# Nanobody recognition of an Asgard acyl carrier protein

Target, acyl carrier protein from the Asgard group: MSKLGRFNQLVCEVFKVNESDLSDSATPDDIEDWDSVTHMDLMALFEEEWALGLDVEEITEMTSIGLMKEILRKHGVDL

Starting nanobody, numbered sequentially along the chain: EVQLVESGGGLVQPGGSLRLSCAASDYISSKSAMGWYRQAPGKGREFVAAIMWNELTFYADSVKGRFTISRDNSKNTVYLQMNSLRAEDTAVYYCAALKSPLSLEKYWGQGTQVTVSS

Backbone model:
């Protein structure tokens, strides 16, 4: 599975959505199950999946699906 | 253009407290993160605290347990309550906000000086 495919899988599992619901412009306004608990669950899964150490600042900046991808790419995750 | 204006800085003794405020001149999306950074003389700007859209808060390890960030969306204002201040907390404190939940670009305040000295 590609890293992008795995990213989509993790996001869809945690936020309980389909890939057709994901766009780079999607925010918590667009995703009902995106809350503080699921946000932190997803951050932990990203760190575990790709052996990352996300800064607390980076975690706060993941306010859209597109920004999640951007920040993960900065850590070398080839999305 | 949104302007962020910090206030509440000053001179305080070690162990003292200060409360910083940061008011935005115009609307900032409630889904954007807002936060505080600081820059000590001769050092780079460092993250202090942030508050996300759902009141989720984050702190640098150096301030955790002593500083509390809060937000009043009705006033476009974020606060930083700083307790148990130490000399190492001396810095210019900057407020910052993401311009939108889709961008890493930030609005920055001009800063407020906090000096902790006996």
């Amino acid at each position: 599975m590609s890293k992008l495919g795995r990213f989509n899988q993790l996001v869809c599992e945690v936020f309980k959505v389909n890939e057709s619901d994901l766009s780079d412009s999607a925010t918590p306004d667009d995703i009902e199950d995106w809350d503080s608990v699921t946000h932190m669950d997803l951050m932990a899964l990203f760190e575990e999946e790709w052996a990352l150490g996300l800064d607390v600042e980076e975690i706060t900046e993941m306010t859209s699906i597109g920004l999640m991808k951007e920040i993960l790419r900065k850590h070398g995750v080839d999305l | 253009e949104v302007q962020l204006v910090e206030s509440g800085g000053g001179l305080v003794q070690p162990g003292g407290s200060l409360r910083l405020s940061c008011a935005a001149s115009d609307y900032i999306s409630s889904k954007s993160a807002m936060g505080w950074y600081r820059q000590a003389p001769g050092k780079g700007r460092e993250f202090v605290a942030a508050i996300m859209w759902n009141e989720l808060t984050f702190y640098a390890d150096s301030v955790k347990g002593r500083f509390t960030i809060s937000r009043d969306n009705s006033k476009n204002t974020v606060y930083l309550q700083m307790n148990s201040l130490r000399a190492e907390d001396t810095a210019v404190y900057y407020c910052a906000a993401l311009k939108s939940p889709l961008s890493l670009e930030k609005y920055w305040g001009q800063g407020t000086q906090v000096t902790v000295s006996s």

All structures and binding outcomes here were predicted by a computer model, not measured.

## The three binding loops

The first variant combined K31R in CDR1 with M52N and W53R in CDR2, and gave a large predicted loss. In the parent, the best design so far, K31 formed a salt bridge with target D29, M52 lay against target H39 and T60, and W53 covered target P28, W34 and D35. The variant could not be placed reliably on the target, perhaps because two hydrophobic side chains had become polar.

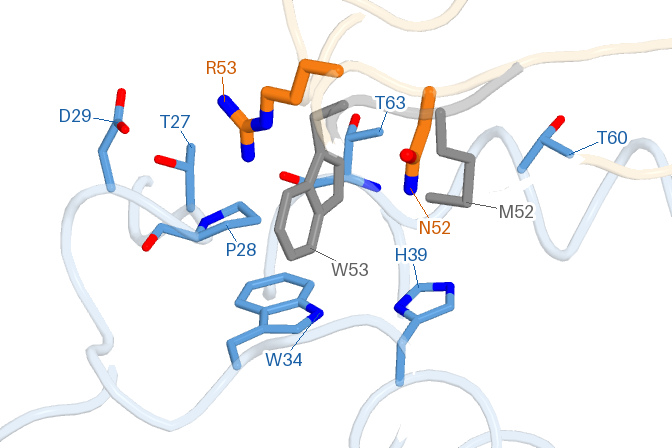
M52N and W53R overlaid on the parent's pose near target P28, W34, H39 and T60, with old side chains gray, new ones orange and target residues blue. Each close-up shows one of several predicted models, with close polar atoms joined by dashes; some don't hold up in repeat predictions, and the text doesn't count them.

With A33L, A50W and P101A, predicted affinity was lower. L33 still met target T60, but W50 only grazed it, and A101 lost the backbone hydrogen bond to target S64. The binder's K106 also lost its salt bridge to target E57, suggesting that added bulk had displaced neighboring contacts.

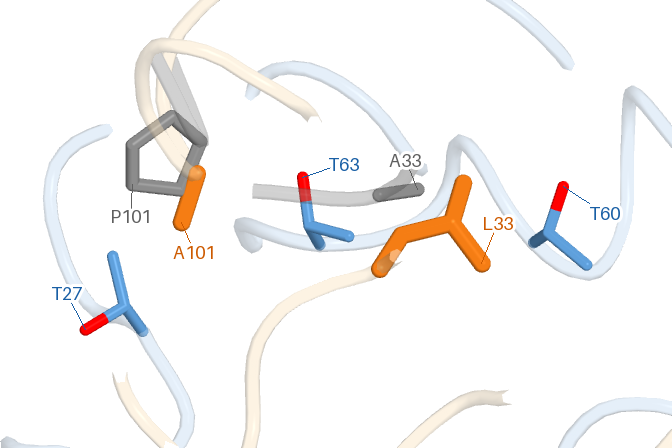
P101A and A33L beside target T27, T60 and T63.

Pairing M52N with S103E in CDR3 made binding far less likely, by the model, and left no credible pose. S103 had scarcely reached target L67, so losing the methionine's packing was a plausible cause. A new negative charge near this acidic target could also have contributed.

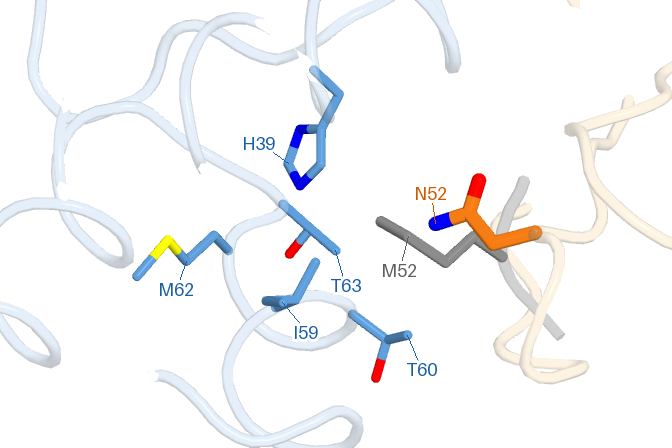
M52N near target H39, I59 and T60.

## CDR3 and its neighbors

L102T left predicted affinity essentially unchanged, and the parent was retained. Threonine rested against target S25 as leucine had, so this small polar partner apparently did not require a large hydrophobic side chain.

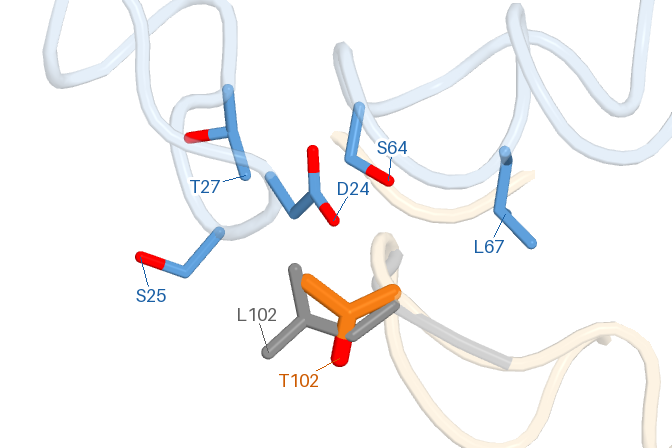
L102T among target S25, T27, S64 and L67.

L104V produced a large predicted gain and became the parent. Leucine had touched target E61, L67 and I71, whereas valine kept only E61. In CDR2, W53 and E55 gained contacts with target S36, while a few contacts elsewhere lapsed. The shorter, beta-branched side chain may have let the nanobody settle differently, although the contacts alone did not explain so large a gain.

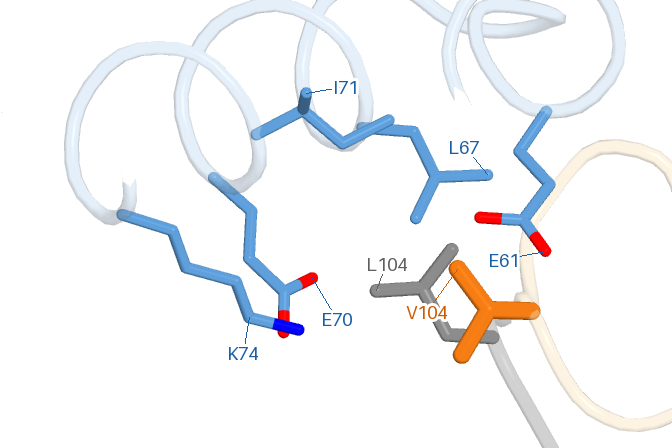
L104V facing target E61, L67 and I71.

A variant carrying L56M, L98F and S103P underperformed badly in silico. The parent's L56 had packed against target S36 and M40, and its L98 against target E61, but no dependable pose remained for comparison. Crowding by phenylalanine or a backbone constrained by proline were both possible causes.

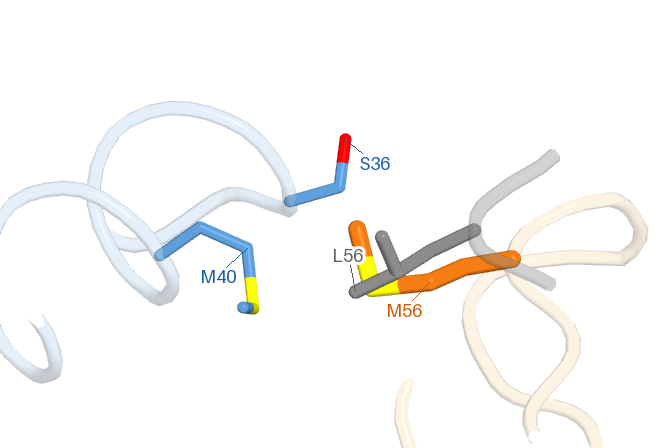
L56M beside target S36 and M40.

## CDR2 and the surface around target W34

Together, W53F and F58L raised predicted affinity, and both were carried forward. F53 reached the same target residues as tryptophan: P28, W34, D35, S36 and H39. L58 kept target V56 but gave up M40, I59 and T60. A single aromatic ring thus seemed sufficient at 53, though the gain could not be traced to either edit or to more extensive packing.

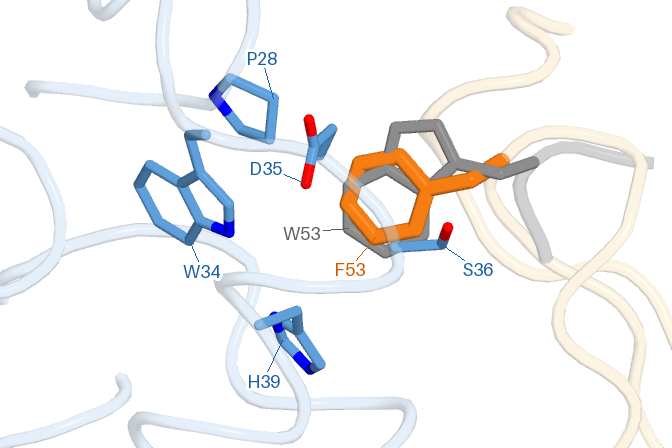
W53F against target P28, W34, D35, S36 and H39.

N54W brought a predicted loss. Asparagine had made no lasting contact, while tryptophan lay across target P28, W34, D35 and S36. The binder's F53 lost target D35 and S36, and its K31 lost target P28. The new ring appeared to compete for surface that its neighbors already covered.

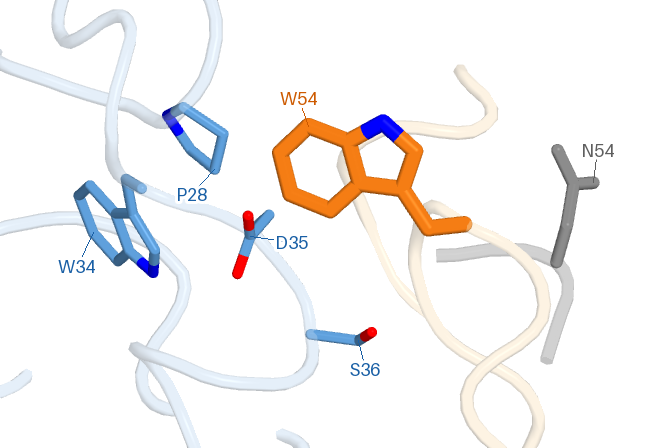
N54W near target P28, W34, D35 and S36.

Predicted affinity fell sharply with F53L, S100G and L102N. L53 no longer reached target W34, and N102 traded packing against target S25 for a hydrogen bond to S64. G100 was as peripheral as serine, but the adjacent P101 stopped packing against target T63. Losing the aromatic contact and loosening CDR3 may both have mattered.

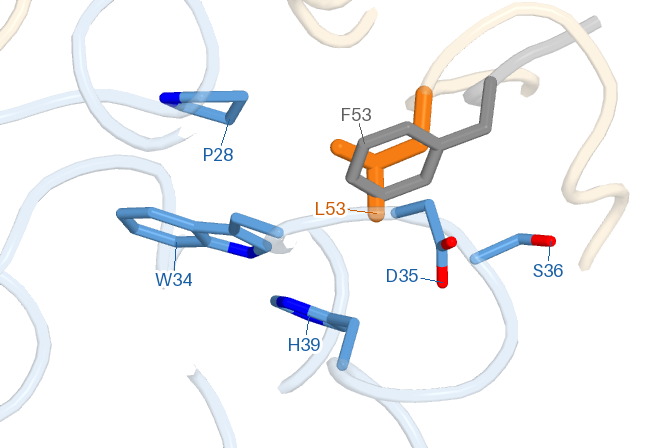
F53L beside target P28, W34, D35, S36 and H39.

The combination of K31N and L56W was much less likely to bind, by the model. N31 replaced the salt bridge to target D29 with a hydrogen bond. W56 spread from target M40 onto S36 and H39, while the binder's F53 lost H39 and its E55 lost a hydrogen bond to S36. Again, a large ring seemed to gain contacts at its neighbors' expense.

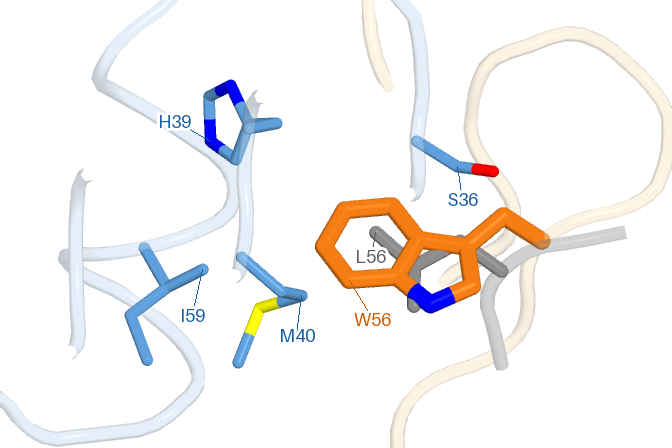
L56W near target S36, H39 and M40.

F53K, L56W and Y59V together led to a large predicted loss, with no trustworthy pose. The binder's Y59 had only brushed target V56. The likelier causes were the removal of the ring at 53 and the added bulk at 56, but their effects could not be separated.

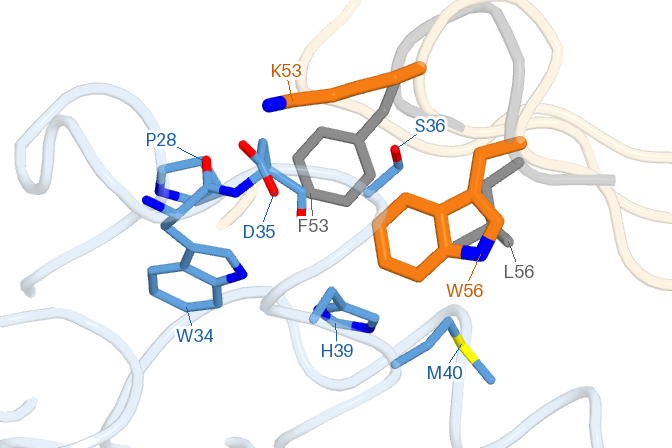
F53K and L56W superimposed on the parent's pose near target P28, W34, H39 and M40.

## The loop edges and the acidic contacts

The variant with E55S, P101L and V104I outperformed the parent in silico and replaced it. S55 gave up the hydrogen bond to target S36. L101 kept its packing against target T27 and T63 and the backbone hydrogen bond to T63, but lost the one to S64. I104 still met target E61, and the binder's L102 gained target T27. Better coverage of T27 or the removal of a negative charge might have helped, though no edit was tested alone.

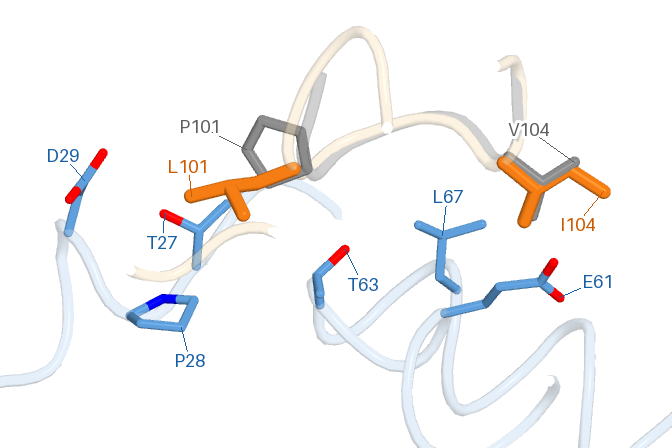
P101L and V104I near target T27, E61, T63 and L67.

Combining L102T with K106L lowered predicted affinity. T102 only skimmed target S25 and T27, and L106 had no stable partner where lysine had formed salt bridges with target E57 and E61. Because L102T had been neutral earlier, the lost charge was the stronger suspect, although leucine's contact with T27 was now at stake too.

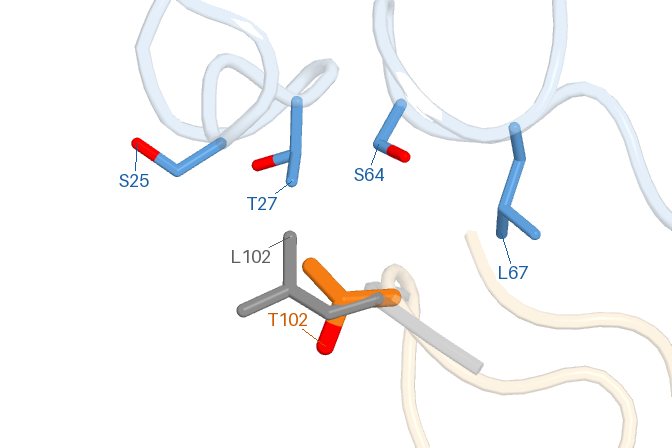
L102T beside target S25, T27, S64 and L67.

L56I, L102V and S103D made binding less likely, by the model. I56 added target S36 and H39 to its contact with M40, but the binder's F53 lost target W34, and V102 lost target T27. D103 remained marginal at target L67 while adding negative charge. New contacts by the binder's S55 and I104 apparently did not compensate.

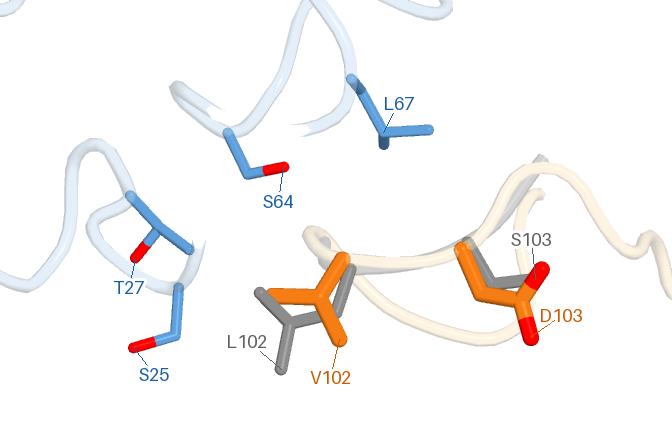
L102V and S103D near target S25, T27, S64 and L67.

A large predicted loss followed K31R, S55G and S103P, and the model found no convincing pose. Arginine preserved the charge that had paired with target D29, and both serines had lain at the fringe of the interface. Altered loop shape was therefore plausible, particularly as S103P had appeared in an earlier variant that also lacked a pose.

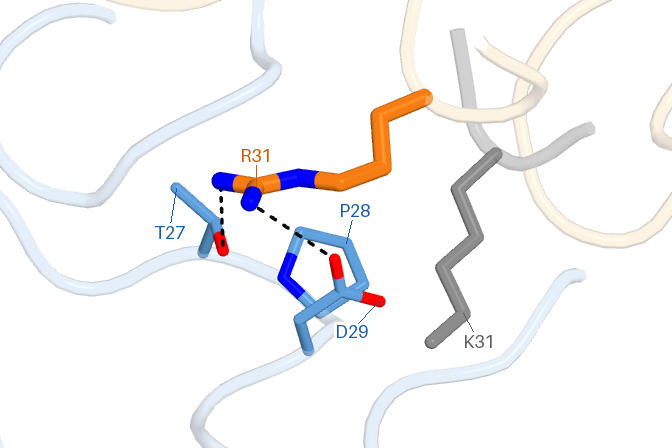
K31R near target T27, P28 and D29.

With K31W and L58N, predicted affinity was far lower, and the binding geometry was uncertain. Tryptophan could not reproduce the salt bridge to target D29, and asparagine put a polar amide where leucine had met the hydrophobic target V56. Either edit could have been responsible.

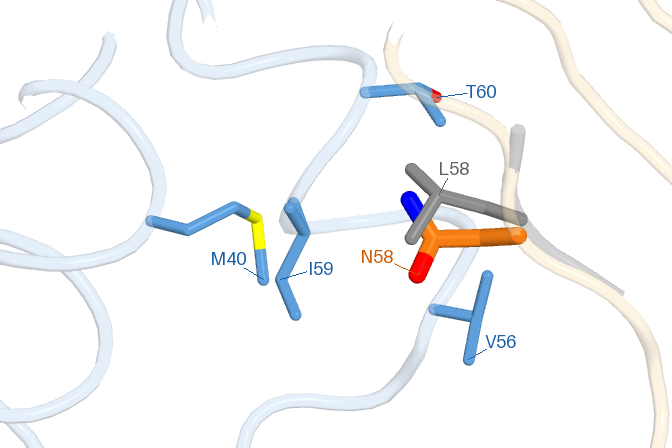
L58N laid onto the parent's pose near target M40, V56, I59 and T60.

## The interface as a whole

The best design carried W53F, E55S, F58L, P101L and L104I. It had a confidently modelled interface and far outperformed the starting nanobody in silico.

Its sequence was: EVQLVESGGGLVQPGGSLRLSCAASDYISSKSAMGWYRQAPGKGREFVAAIMFNSLTLYADSVKGRFTISRDNSKNTVYLQMNSLRAEDTAVYYCAALKSLLSIEKYWGQGTQVTVSS

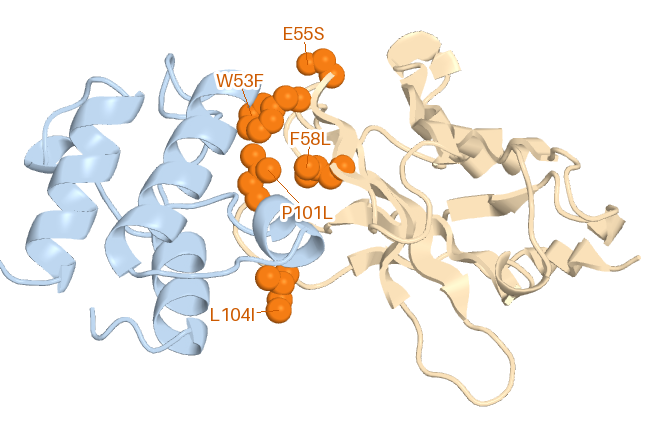
The final complex, with the target pale blue, the nanobody pale orange and side chains that differ from the start shown as orange spheres.

The predictions favored lysines opposite the target's acidic residues, with K31 at target D29 and K106 at target E57 and E61. Between them, the binder's A33 and M52 met target T60, while framework Y37 hydrogen-bonded to target E57 and F47 packed against target V56, E57 and T60. Every variant that replaced K31, M52 or K106 lost predicted affinity, though always alongside other edits.

In CDR2, the model favored an aromatic ring at 53 over target P28, W34 and H39, with leucines at 56 and 58 against target M40 and V56. In CDR3, it favored valine or isoleucine at 104 beside target E61, with L104V the only gain from a single edit. Proline or leucine at 101 covered target T27 and T63, and leucine at 102 covered target S25 and T27.

The predictions argued against tryptophan at 54 and, less directly, against added bulk at 50 or 56, polar replacements at 52, 53 or 58, and proline or acidic residues at 103. Overall, this target favored paired charges and moderately sized hydrophobic side chains that left room for their neighbors.